Designing an antibody against a winged helix-turn-helix regulator

A surface that mixes oily side chains with charged and polar ones poses an awkward problem for a binder. Covering the oily parts also strips water from their polar neighbors, which then need new hydrogen-bond partners. The site considered here, on a winged helix-turn-helix transcriptional regulator from Enterococcus diestrammenae, was such a surface, spread over helices, strands and loops. The binder was an antibody Fv. Every structure and binding effect described here was computed, and none was measured.

Target sequence: MEVLQTQDFTLCPKFEKAFTILGKKWNGLILDVLVEDGPQRFVDLAKKIPDVSDRVLVERLKELAAEGILVKHQNLYSLTDKGIDLENSLISVKQWSEKWITEAECS

Starting design: VH: EVQLQESGPGLVQPSQSLSITCTVSGFPLRYYFIHWVRQSPGKGLEWLGVIYNGGMPEYNAAFISRLSISKDNSKSQVFFKMNSLQTNDTAIYFCVRNNRDTFSFGYWGQGTLVTVSA VL: DVLMTQTPLSLPVSLGDQASISCRSSQTLLDDNGIDSLEWYLQKPGQSPKLLIYKAYLLHSGVPDRFSGSGSGTDFTLKISRVEAADLGVYYCFQNQYPPDTFGGGTKLEIK

Co-folded model of the target and the binder:
């Protein structure tokens, strides 16, 4: 682990890239559905993600595929090893949300 | 080191059911698919079905009426059950993990021989 | 189901020979992206099949470059430039474009 000093502090470009991916609306939900429910056809994925248009969902899936996070095979979308590692990193965020976000706040 | 190991009965009488357990290690079963493939003298290599990471199976239509695949992620085990065995079901049965990026069958168990004989 | 037909059934060789194995599918194996979902496996006696080639021509990690795959659509070829003793066994082609996934009948590479 690199020790950071008070001289200069900059956000790591790799970490910034990761938040650019995770910060887009629906990307977290796409990953979650693919981990929990397994491979999904486009139409089934669209039904499981509220309020996403087909056009936006296509764009998100293309971007995630270009990043190597998911793959399409036999008309099914599924996570790659890279995507699985990314989703595994979100477990702490899920645990945080279960602890601090109430059911009433999920609207 | 990814490992898969099949454990089956060896000998089965006609009309009985076959149960095989695939025990995996070196990867979290929760995130991966496990396929079943058998190899017989009469039909060679045959794909039988898959259980997806979410627990939903998909079966080869030729076997769907008598095949059941399930799993227990916490035990790292996949369960294969086939009913109404006949002598032409004599085969080596493999469990297989595919490569997620290519769907290739990169990781095979050693296989378990099942002989169906009166 | 997609029928996978391999020729020859048996291929006797001397060590150091070139070898060529053919596989024909009853349907095109091109996916939506124009990539052939065709693979080659080698099974040695008493062992499980091992992946050699995927996407018709890409070598799996650790596979020597004396192996090559070619072809597209319905006709595919596996070539071995100089056969070694470790290459002997049964070769299978395999498709995963259309469920159910199907294997060819096998080609046995053996010494003359």
């Amino acid at each position: 682990m690199e020790v950071l000093q008070t001289q200069d502090f900059t956000l790591c470009p790799k970490f910034e890239k990761a938040f650019t991916i995770l910060g887009k609306k629906w990307n977290g939900l796409i990953l979650d559905v693919l981990v929990e429910d397994g491979p999904q056809r486009f139409v089934d994925l669209a039904k499981k993600i509220p309020d996403v248009s087909d056009r936006v969902l296509v764009e998100r899936l293309k971007e995630l595929a270009a990043e190597g996070i998911l793959v399409k095979h036999q008309n099914l979308y599924s996570l790659t090893d890279k995507g699985i590692d990314l989703e595994n990193s979100l477990i702490s965020v899920k645990q945080w949300s279960e602890k601090w976000i109430t059911e009433a706040e999920c609207s | 080191e990814v490992q898969l190991q099949e454990s089956g009965p060896g000998l089965v009488q006609p009309s009985q059911s076959l149960s095989i357990t695939c025990t995996v290690s070196g990867f979290p079963l929760r995130y991966y698919f496990i396929h079943w493939v058998r190899q017989s003298p009469g039909k060679g290599l045959e794909w039988l079905g898959v259980i997806y990471n979410g627990g939903m199976p998909e079966y080869n239509a030729a076997f769907i009426s008598r095949l059941s695949i399930s799993k227990d992620n916490s035990k790292s085990q996949v369960f294969f059950k086939m009913n109404s065995l006949q002598t032409n079901d004599t085969a080596i049965y493999f469990c297989v993990r595919n490569n997620r990026d290519t769907f290739s069958f990169g990781y095979w168990g050693q296989g378990t021989l099942v002989t169906v004989s009166a | 189901d997609v029928l996978m037909t391999q020729t020859p059934l048996s291929l006797p060789v001397s060590l150091g020979d070139q070898a060529s194995i053919s596989c024909r599918s009853s349907q095109t194996l091109l996916d939506d992206n124009g990539i052939d979902s065709l693979e080659w496996y080698l099974q040695k006696p008493g062992q499980s099949p091992k992946l050699l080639i995927y996407k018709a021509y890409l070598l799996h990690s650790g596979v020597p470059d004396r192996f090559s795959g070619s072809g597209s659509g319905t006709d595919f070829t596996l070539k071995i430039s100089r056969v070694e003793a470790a290459d002997l066994g049964v070769y299978y082609c395999f498709q995963n474009q259309y469920p159910p996934d199907t294997f060819g009948g096998g080609t046995k590479l053996e010494i003359k």

Numbering runs sequentially along each chain. Antibody residues are marked VH or VL, and residues with no chain label belong to the target. Each variant was built on the working design, the best one so far, and compared with it.

The first variant put methionine in place of VH Phe103, a CDR-H3 residue whose ring lay against the target's strand residues Val71 and His73. It ranked far better and became the working design. Methionine kept only the His73 contact, but gains appeared elsewhere: VH Asp101 packed against Asp81, VL Asn96 against His73, and VL Asp101 formed a hydrogen bond with Gln74. The flexible side chain may have let the surrounding loops settle more closely in this design.

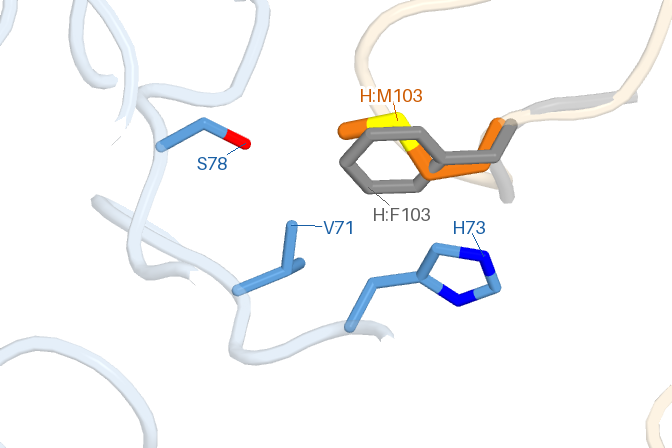
Methionine (orange) in place of VH Phe103 (gray), with the target's Val71, His73 and Ser78 in blue. Dashes in these pictures mark polar contacts in a single prediction; some don't hold up in repeat predictions, and the text doesn't count them.

Next came serine in place of VH Asn53, in CDR-H2, where the amide had hydrogen-bonded to the backbone of Leu34 and Val35. The edit was computed to be favorable and was kept. Serine gave up those bonds and only grazed Gly38 and Pro39, while neighboring VH Tyr52 gained contact with Leu76. A smaller residue perhaps allowed a fit worth more than the lost bonds.

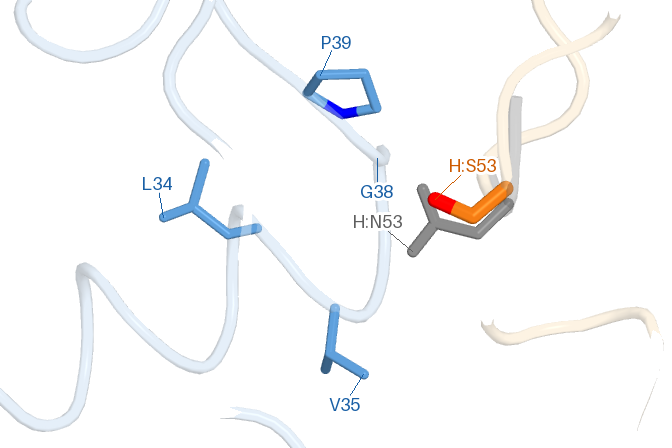
Serine in place of VH Asn53, with target residues Leu34, Val35, Gly38 and Pro39.

VH Asp101, in CDR-H3, packed against Asp81 and hydrogen-bonded to its backbone, which brought two negative charges close together. With valine in its place, the variant ranked worse and was dropped. Valine rested on Thr80 and removed the repulsion, but it also lost the hydrogen bond, suggesting that this spot needed a polar partner.

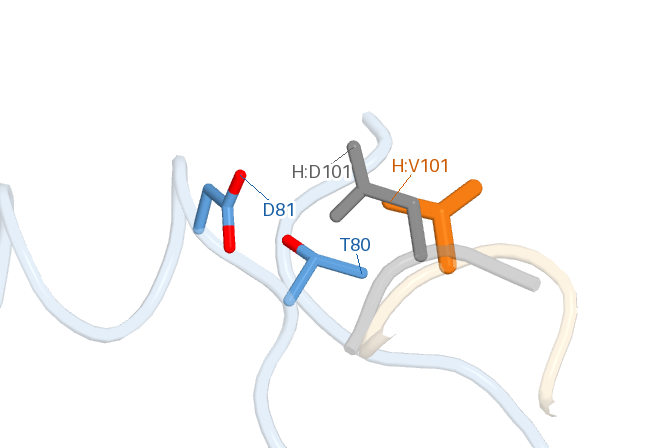
Valine in place of VH Asp101, beside the target's Thr80 and Asp81.

Two edits then arrived together: glutamate in place of VH Tyr31 and tryptophan in place of VL Tyr98. The first tyrosine, in CDR-H1, covered the helix residues Val35 and Ile84 and hydrogen-bonded to Asn88. The second, in CDR-L3, just brushed Gln74. The pair was predicted to be strongly deleterious and was discarded. No reliable bound arrangement emerged, and this variant alone could not show which edit was responsible.

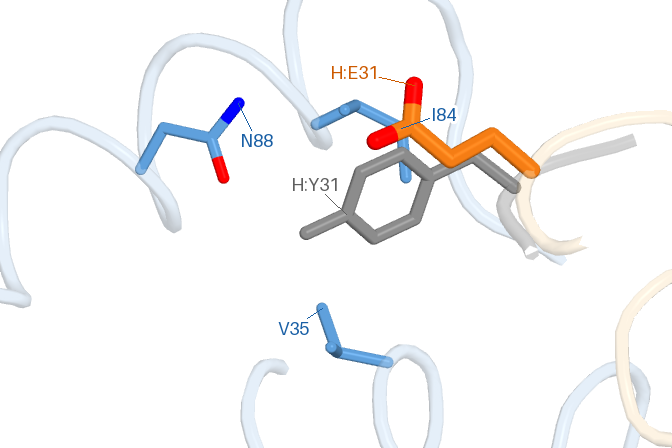
Glutamate in place of VH Tyr31, with the target's Val35, Ile84 and Asn88.

Phenylalanine in place of VL Tyr98 removed only the hydroxyl from that ring at the fringe of Gln74. It was predicted to be neutral, and tyrosine stayed. The contact remained just as faint, so the hydroxyl probably contributed little.

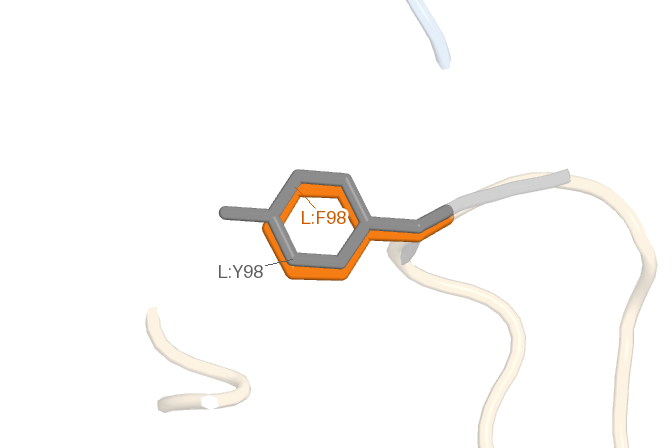
Phenylalanine in place of VL Tyr98, with no target residue near enough to be drawn.

The opposite change, tyrosine in place of VH Phe33, added a hydroxyl to a CDR-H1 ring that sat on the target's loop residue Pro39. This variant ranked far worse and was set aside. Tyrosine kept the proline contact and made a hydrogen bond to Ser78, and VH Arg100 gained contact with Leu79, but VH Tyr31 lost its hold on Val35. Accommodating the longer side chain may have pulled the loop off that nonpolar patch, a cost the new bond did not repay.

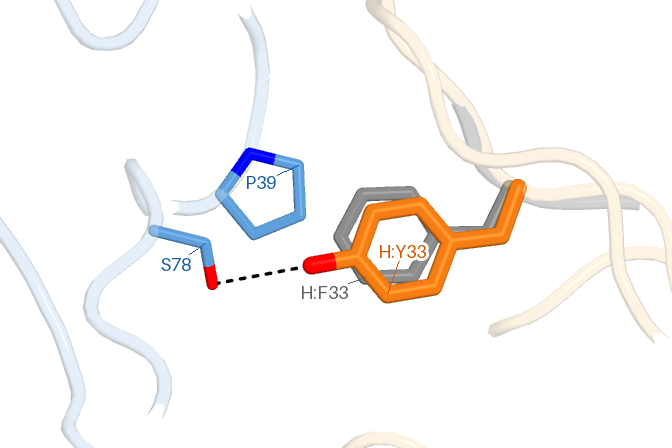
Tyrosine in place of VH Phe33, near the target's Pro39 and Ser78.

In CDR-L3, VL Asn96 packed against His73 and made backbone hydrogen bonds with His73 and Gln74. Valine in its place was computed to be highly unfavorable and was not kept. The modelled complex no longer settled into a dependable arrangement. The contacts could not explain why, although a branch so near the main chain may have disturbed the loop shape those bonds required.

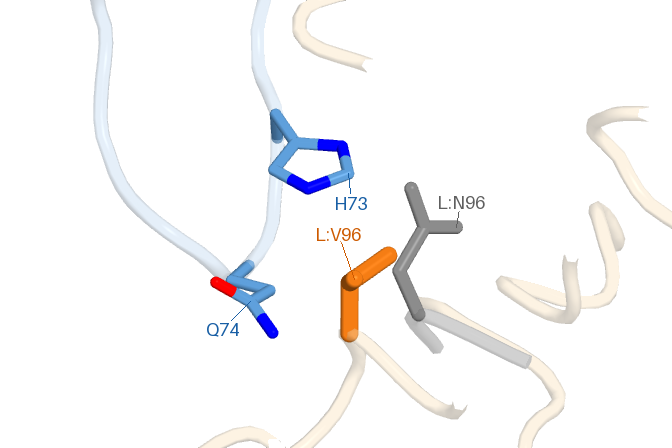
Valine in place of VL Asn96, with the target's His73 and Gln74.

Glutamate in place of VH Tyr31 was then tried alone, again replacing the ring that spanned Val35 and Ile84 and bonded to Asn88. It ranked far worse, and tyrosine remained. The antibody shifted on the target, leaving glutamate in only glancing contact with Ile84 and Asn88. A carboxylate was probably a poor cover for nonpolar side chains. This edit was enough to cause a large loss, so the earlier double variant said little about tryptophan at VL 98.

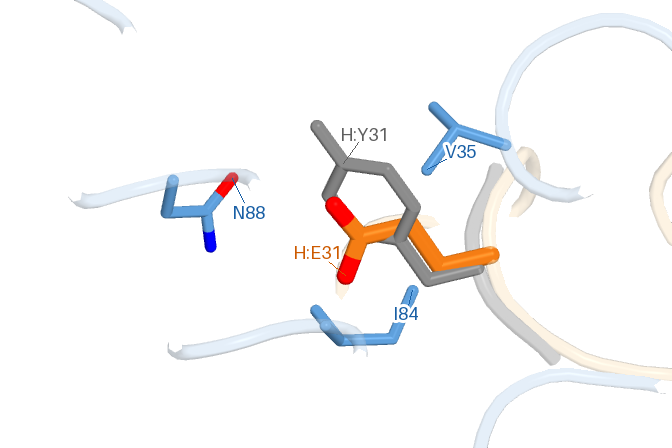
Glutamate in place of VH Tyr31 as a single edit, with the target's Val35, Ile84 and Asn88.

Another variant combined asparagine in place of VH Asp101, the acid bonded to the backbone of Asp81, with leucine in place of VL Pro99, which lay against Gln74. The combination was predicted to be beneficial, and both edits entered the working design. Asparagine kept the packing and the backbone bond, shed the repulsion, and added another hydrogen bond to Asp81. Leucine packed against Gln74, as proline had. The amide offered a plausible explanation, since it can donate a hydrogen bond to a carboxylate, but neither edit was tested alone.

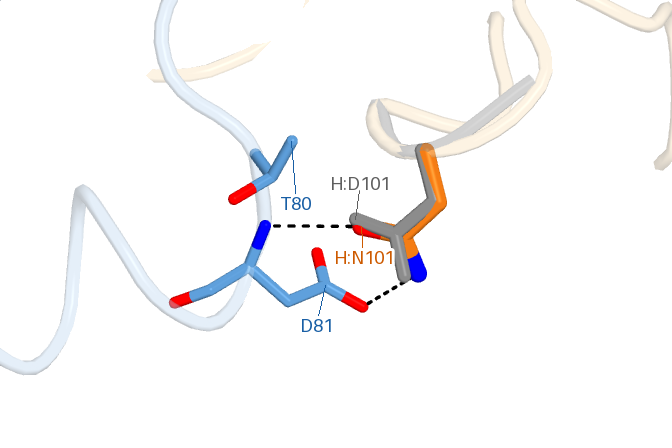
Asparagine in place of VH Asp101, beside the target's Thr80 and Asp81.

Asparagine in place of VH Phe33, the ring on Pro39, was paired with phenylalanine in place of VH Met103, which touched His73. The variant ranked about the same, so neither edit was adopted. Asparagine scarcely reached Pro39, while phenylalanine again met both Val71 and His73. VH Arg100 gained packing on Leu79 and lost it on Asp81. The contacts did not explain the tie, which was surprising after methionine's earlier gain. The edits may have offset each other, or methionine's advantage may have depended on its surroundings.

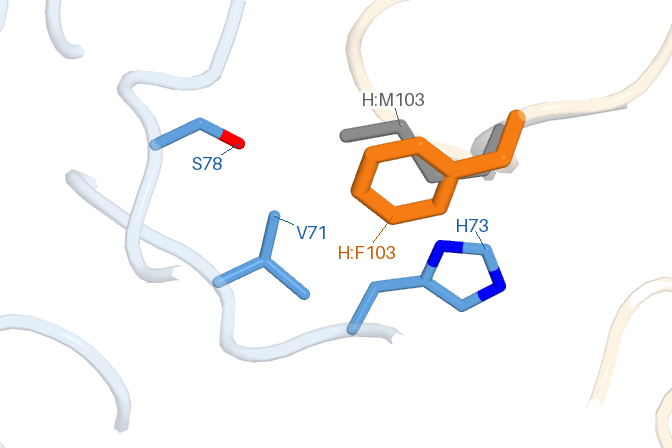
Phenylalanine in place of VH Met103, with the target's Val71, His73 and Ser78.

Phenylalanine in place of VL Leu99 put a ring where leucine had leaned on Gln74. The edit was predicted to be neutral and was left out. The ring packed against the same residue, and VL Asp32 picked up a salt bridge with Lys72. Apparently neither the added bulk nor that charge pair brought a net benefit.

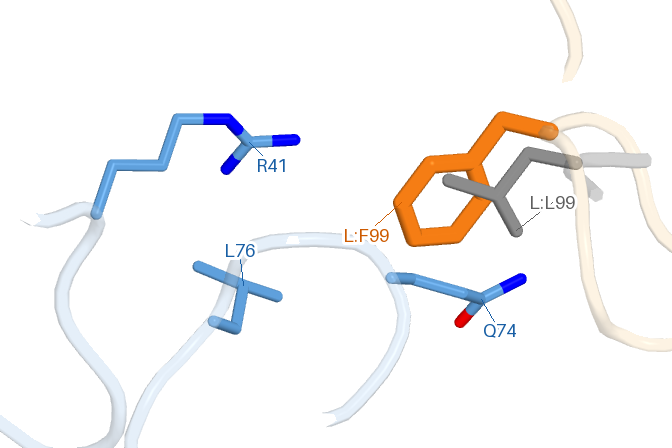
Phenylalanine in place of VL Leu99, with the target's Arg41, Gln74 and Leu76.

VL Asp101, in CDR-L3, hydrogen-bonded to Gln74. Glutamine in its place ranked about level with the working design, which kept its aspartate. The new side chain made little contact with Gln74, while VL Asn96 gained a hydrogen bond to that residue and lost its packing against His73. One polar contact seemed to stand in for another.

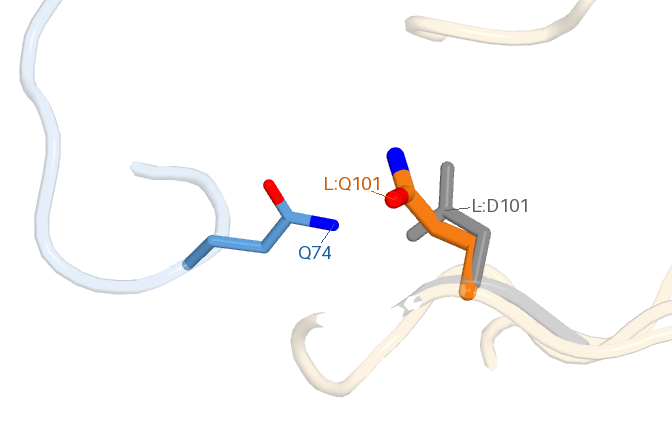
Glutamine in place of VL Asp101, near the target's Gln74.

Serine in place of VH Glu58 replaced a CDR-H2 residue that formed a salt bridge with Arg41. This was computed to be neither favorable nor unfavorable, and glutamate stayed. Serine made no lasting contact with the target. The bridge was probably worth little, as often happens when water competes for both charges.

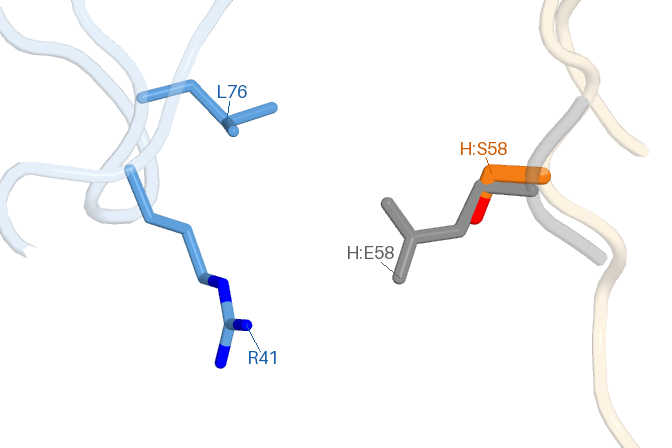
Serine in place of VH Glu58, with the target's Arg41 and Leu76.

Glutamate was then tried in place of VH Asn101, whose amide packed against Asp81 and hydrogen-bonded to both its backbone and its side chain. The edit was predicted to be deleterious and was rejected. Glutamate touched Thr80 and kept the backbone bond, but it lost the other bond and brought negative charge back beside Asp81. Together with the valine result, this suggested a preference for a side chain both polar and uncharged.

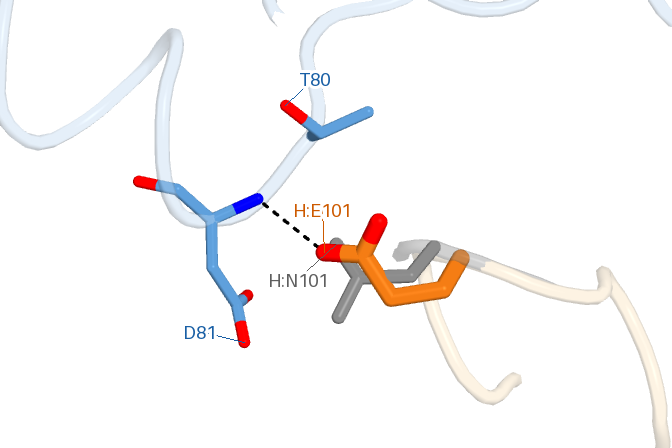
Glutamate in place of VH Asn101, beside the target's Thr80 and Asp81.

Isoleucine in place of VL Leu99 moved the branch point of the side chain resting on Gln74. The variant ranked about the same, and leucine was retained. Isoleucine made the same contact, so the exact shape here seemed to matter little.

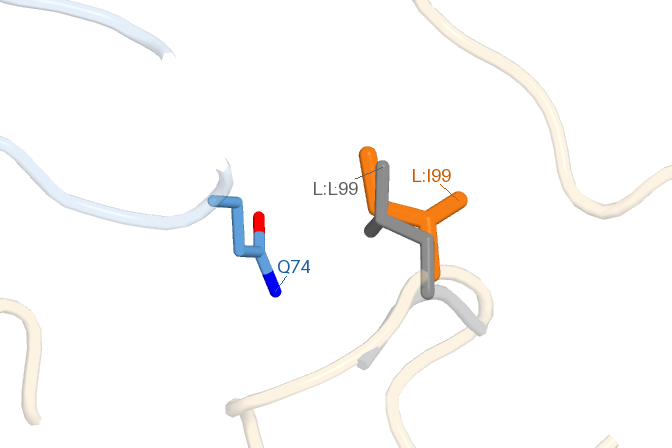
Isoleucine in place of VL Leu99, next to the target's Gln74.

The best design overall carried VH Ser53, VH Asn101, VH Met103 and VL Leu99. It ranked far better than the starting design, and its interface was predicted with confidence.

Final design: VH: EVQLQESGPGLVQPSQSLSITCTVSGFPLRYYFIHWVRQSPGKGLEWLGVIYSGGMPEYNAAFISRLSISKDNSKSQVFFKMNSLQTNDTAIYFCVRNNRNTMSFGYWGQGTLVTVSA VL: DVLMTQTPLSLPVSLGDQASISCRSSQTLLDDNGIDSLEWYLQKPGQSPKLLIYKAYLLHSGVPDRFSGSGSGTDFTLKISRVEAADLGVYYCFQNQYLPDTFGGGTKLEIK

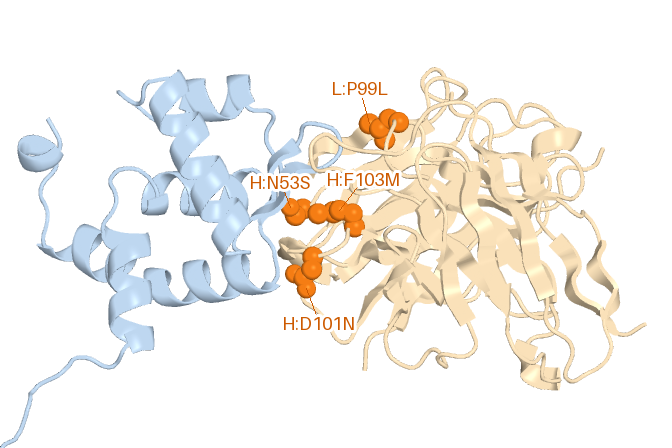
The whole final complex, with the target in pale blue, the antibody in pale orange and the side chains that differ from the start as orange spheres.

For this target, the predictions favored an aromatic ring at VH 31 over Val35 and Ile84, and asparagine at VL 96 to hold His73 and Gln74. Facing Asp81, they favored a small neutral amide at VH 101, though its gain came alongside another edit. Flexible methionine suited VH 103 against His73, with the caveat that phenylalanine tied when paired with asparagine at VH 33. Small serine suited VH 53, and phenylalanine at VH 33 covered Pro39. The final model also had VH Tyr52 on Pro39 and Leu76, and salt bridges from VH Arg30 to Glu36 and from VH Arg100 to Asp81, but those positions were never varied.

The predictions allowed more freedom at VH 58 and VL 101, in the hydroxyl of VL Tyr98, and among large nonpolar residues at VL 99. They argued against an acid at VH 31, glutamate or valine at VH 101, valine at VL 96 and tyrosine at VH 33. Overall, they favored keeping the nonpolar patch covered and meeting the target's aspartate with a hydrogen-bond donor, while an extra polar contact was no guarantee of a better design.